A glutamate on one of the target's helices lay at the heart of this site, with the binder's CDR2 loop gathered around it. The target was the alpha subunit of a gammaproteobacterial glycyl-tRNA synthetase, or possibly one domain of it, and the binder was a nanobody. Every structure and effect on binding here is a computed estimate, presumably reasonable but never measured.

Target sequence: MALTDNPEVNALIDRLCAEGCTVVQEYILALESGTEHPAYAHLDTAGRRLLLAELRAIMAVYESQG

Starting nanobody, numbered sequentially along its chain: QVQLVESGGGSVQAGGSLRLSCAASGNISRTTVYGWFRQAPGKEREGVAALFRLISLTYYADSVKGRFTVSLDNAKNTVYLQMNSLKPEDTALYYCAALRYTGYSNVMDDSSYNYWGQGTQVTVSA

That glutamate, target E26, took hydrogen bonds from the backbone of binder R53, L54 and I55. One helical turn away, target L29 was surrounded by binder T32, F52, L99, Y101 and V107. Each design was compared with its parent, the best design up to that point.

After V33I in CDR1, the predicted affinity was about the same. Valine had only grazed target L29, whereas isoleucine rested against both E26 and L29. The extra contact brought no evident benefit, and the parent stayed.

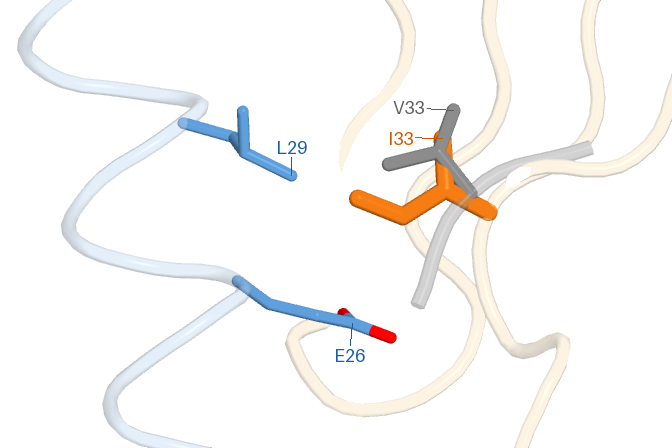
V33I beside target E26 and L29, with the old side chain gray, the new one orange and target residues blue. Each close-up shows one of several predicted models, with close polar atoms joined by dashes; the text goes by what most predictions agree on, which may be fewer bonds.

With L54V and S105D, modelled binding suffered. Binder L54 had lain against target T22, V23 and E26, and the S105 backbone had bonded to target E32. The new design could not be placed reliably, so a shorter reach at 54 and repulsion between aspartate and E32 remained only possibilities.

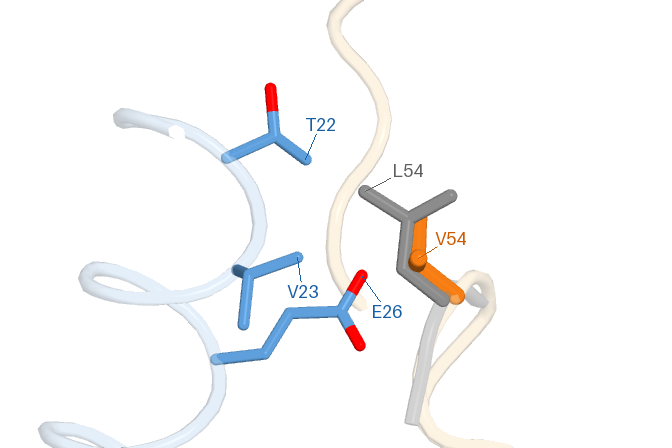
L54V near target T22, V23 and E26.

Bearing T32R and S105T, the binder was predicted to bind with similar strength. Arginine kept threonine's contacts with target E26 and L29, reached T22 and hydrogen-bonded to Q25, while binder position 105 lost its backbone bond to target E32. A gain and a loss may have cancelled, and neither change was kept.

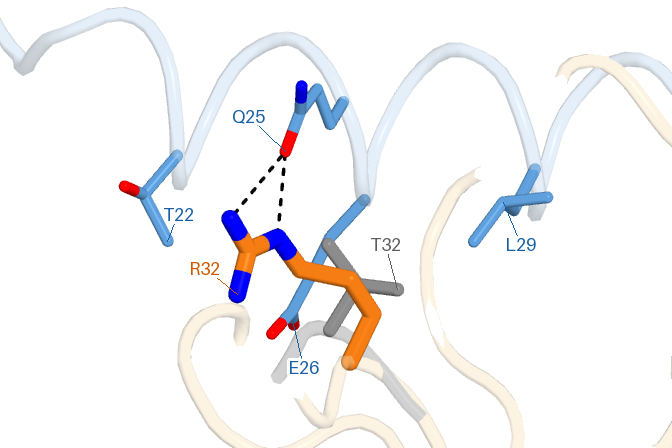
T32R with target T22, Q25, E26 and L29.

After Y101N in CDR3, the expected affinity was lower. Tyrosine had covered target Q25, I28 and L29, a largely nonpolar patch that a small, polar asparagine probably could not fill. No dependable bound structure emerged to confirm this.

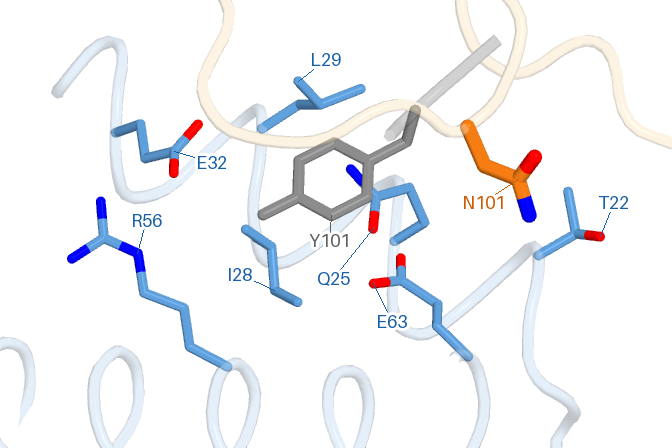
Y101N among target residues including Q25, I28 and L29.

As for Y101F with N106H, predicted binding improved. Phenylalanine covered the same patch as tyrosine without needing the hydroxyl, and histidine settled against target S33, where asparagine had made no lasting contact. Either could have helped, and both passed into the new parent.

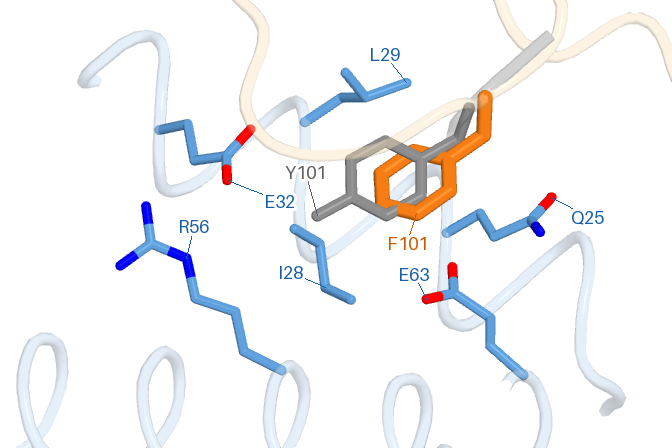
Y101F with its target surroundings, including Q25, I28 and L29.

Carrying L57G and Y59I in CDR2, the binder was expected to bind about as well, so the parent stood. Glycine gave up leucine's contact with target H37, and isoleucine replaced tyrosine against target T35. Several contacts shifted elsewhere, including the loss of binder L99 against target L29, yet this edge of the site seemed tolerant.

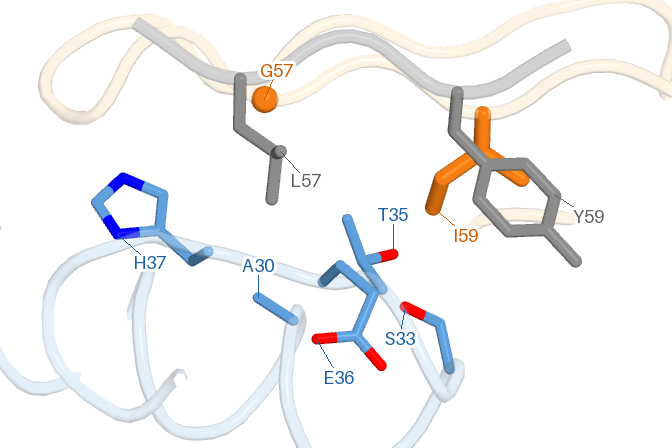
L57G and Y59I near target T35, E36 and H37.

After L54H and Y59S, the computed affinity was higher, and both changes were carried forward. Histidine lost leucine's contact with target V23 but kept the backbone bond to E26 and added one from its side chain. Serine largely withdrew from target T35. Giving the glutamate another donor was a plausible cause, although the changes were not tested apart.

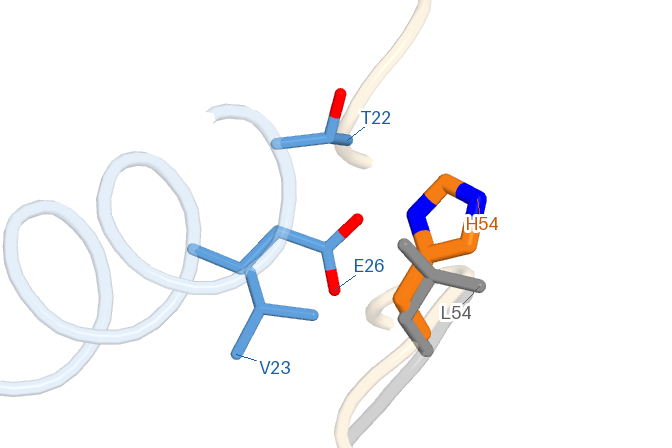
L54H beside target T22, V23 and E26.

In the case of F52W, modelled binding was essentially unaffected, and phenylalanine stayed. It had sat on target E26, L29 and A30. Tryptophan traded L29 for T35 and bonded to the E26 backbone, but binder R53 lost its own bond to E26, apparently an even exchange.

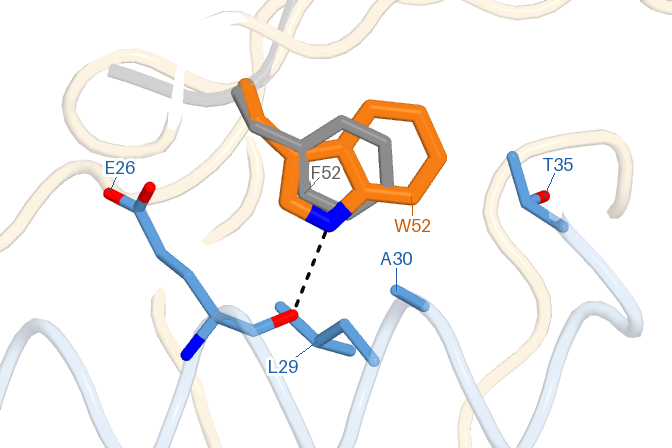
F52W with target E26, L29, A30 and T35.

Bearing S105P and H106G, the binder was predicted to bind far less strongly. In the parent, these CDR3 residues hydrogen-bonded to target E32 and S33, while the new design had no trustworthy placement. Proline lacks a backbone NH and glycine a side chain, so either might have unsettled the loop.

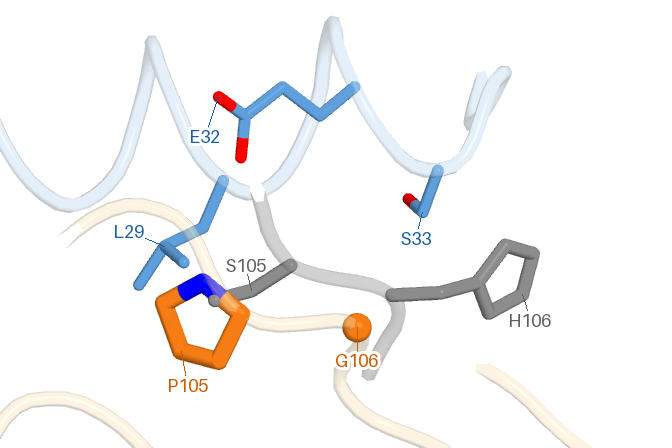
S105P and H106G near target L29, E32 and S33.

After F52L and Y104Q, the predicted affinity was much lower. Leucine held on to target E26 and A30 but lost L29. Glutamine only brushed target E32 and R56, where tyrosine had provided a backbone bond and packing, respectively. Removing either aromatic ring could have been responsible.

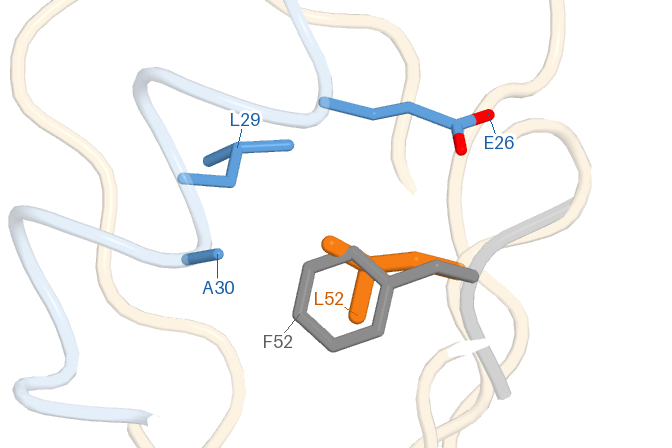
F52L beside target E26, L29 and A30.

With F52N alone, computed binding suffered badly. The complex was too uncertain to show what became of phenylalanine's contacts with target E26, L29 and A30. Since tryptophan had been tolerated, this position probably needed a broad, nonpolar face against the helix.

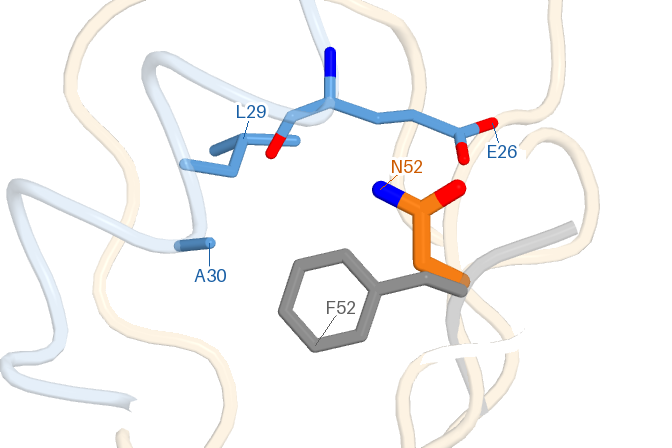
F52N laid onto the parent's pose, with target E26, L29 and A30.

Bearing T32R alone, the binder was predicted to bind more strongly and became the parent. Threonine already touched target Q25, E26 and L29, but the longer arginine added T22 and a hydrogen bond to Q25. This suggested that S105T had earlier masked a benefit, though the parent had also changed since then.

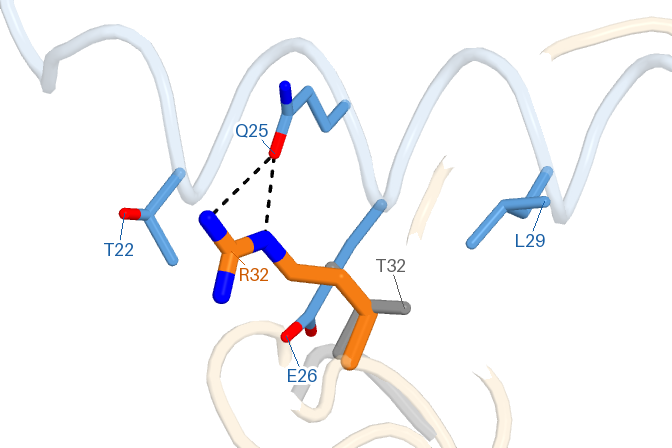
T32R alongside target T22, Q25, E26 and L29.

After F101M and Y104H, the expected affinity was lower. Methionine kept only target Q25, losing phenylalanine's hold on I28 and L29. Histidine retained the backbone bond to target E32 and hydrogen-bonded to R56 in place of tyrosine's packing. Uncovering the nonpolar patch was a likely cost, but histidine may have contributed.

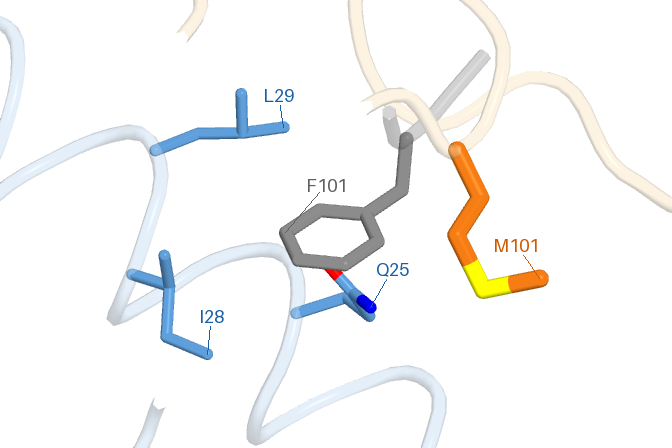
F101M near target Q25, I28 and L29.

When F52W was tried on the parent containing R32, predicted binding was again about level. Tryptophan once more swapped target L29 for T35 and bonded to the E26 backbone while binder R53 lost its bond. The change was not kept, a reminder to weigh a new hydrogen bond against whatever it displaces.

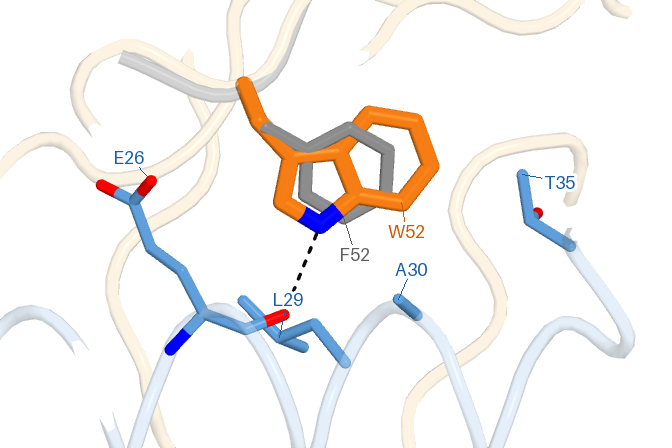
F52W among target E26, L29, A30 and T35.

Carrying L99I in CDR3, the binder was expected to bind far more weakly. Leucine had pressed against target L29, which isoleucine scarcely reached. Branching closer to the backbone may have fitted poorly here. The lost contact alone did not explain so large a drop, since it had also vanished with L57G and Y59I at little cost.

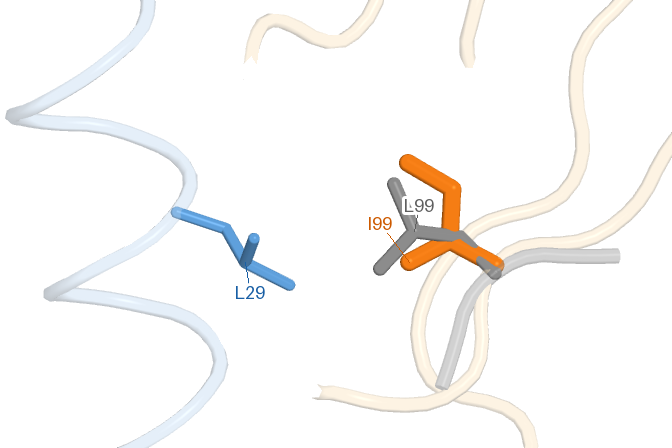
L99I next to target L29.

After Y104S and S105P, the modelled affinity fell sharply. Both positions lost their backbone bonds to target E32, and serine could not replace tyrosine against target R56. Proline found target L29, but this apparently did little to compensate.

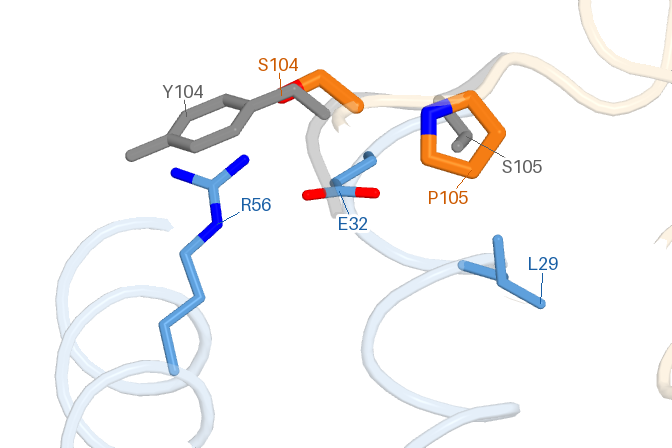
S105P and Y104S with target L29, E32 and R56.

As for F101Y with H106D, predicted binding suffered. Tyrosine touched the same target residues as phenylalanine, whereas aspartate lost histidine's packing on target S33 and the bond to its backbone. The contacts pointed toward position 106, perhaps worsened by the acidic target E32 nearby, without clearing the restored hydroxyl.

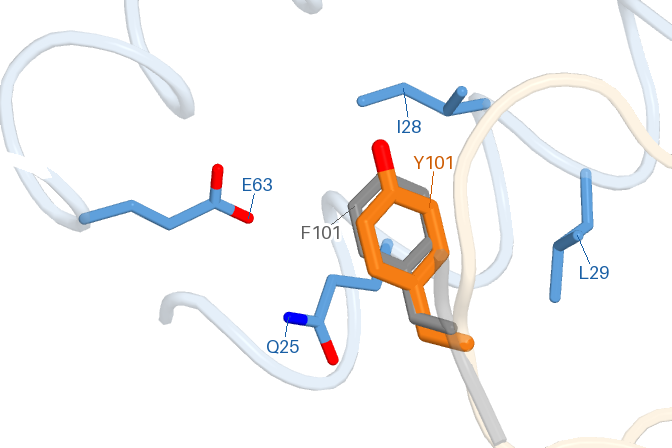
F101Y beside target Q25, I28, L29 and E63.

Bearing H54Y and S105P, the binder was computed to bind much less strongly. Tyrosine still lay against target T22 and E26 but lacked histidine's side-chain bond. Binder positions 104 and 105 again lost their backbone bonds to target E32, and a new one from binder G103 to target R56 did not appear to make up for the losses.

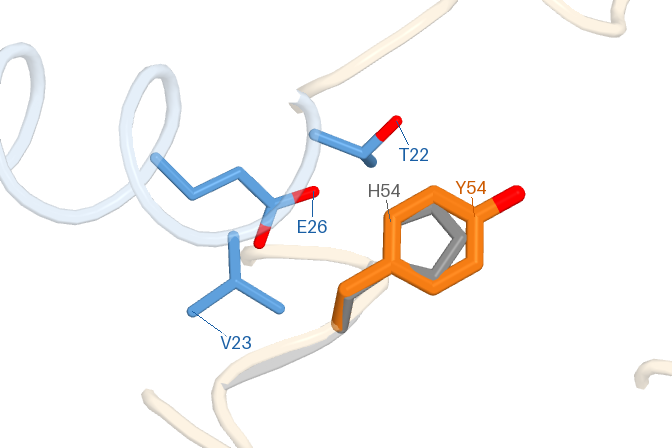
H54Y near target T22, V23 and E26.

The best design overall combined T32R, L54H, Y59S, Y101F and N106H. It was predicted to bind far better than the starting nanobody, and its interface was modelled with confidence.

Final sequence: QVQLVESGGGSVQAGGSLRLSCAASGNISRTRVYGWFRQAPGKEREGVAALFRHISLTSYADSVKGRFTVSLDNAKNTVYLQMNSLKPEDTALYYCAALRFTGYSHVMDDSSYNYWGQGTQVTVSA

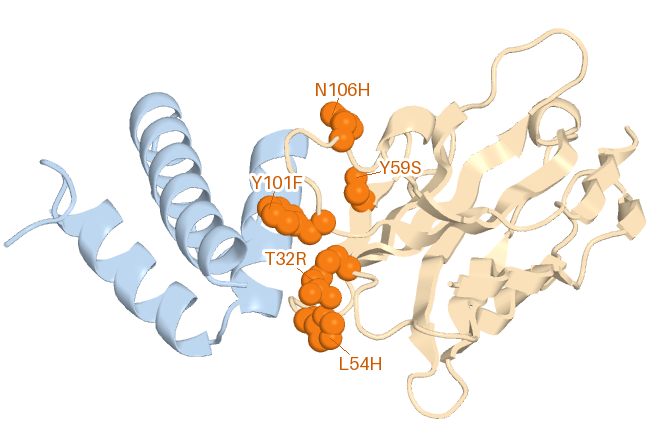
The whole final complex, with the target pale blue, the binder pale orange and side chains that differ from the start as orange spheres.

The predictions favored a binder that offered hydrogen bonds to target E26 and nonpolar cover to target L29. Around E26, that meant the backbone of binder residues 53 to 55, with histidine the best-supported side chain at 54. Around L29 and its neighbors, it meant a large aromatic at binder 52, leucine at 99 and an aromatic ring at 101, with arginine at 32 reaching along the helix to target T22 and Q25. Binder Y104, S105, H106 and V107 held the adjoining surface of target E32, S33 and R56, while binder positions 33, 57 and 59 seemed more forgiving.

The predictions argued against a small polar residue such as asparagine at binder 52 or 101, and against isoleucine at 99. On the weaker evidence of paired changes, they also disfavored proline at 105, aspartate at 105 or 106, and smaller replacements for the tyrosine at 104.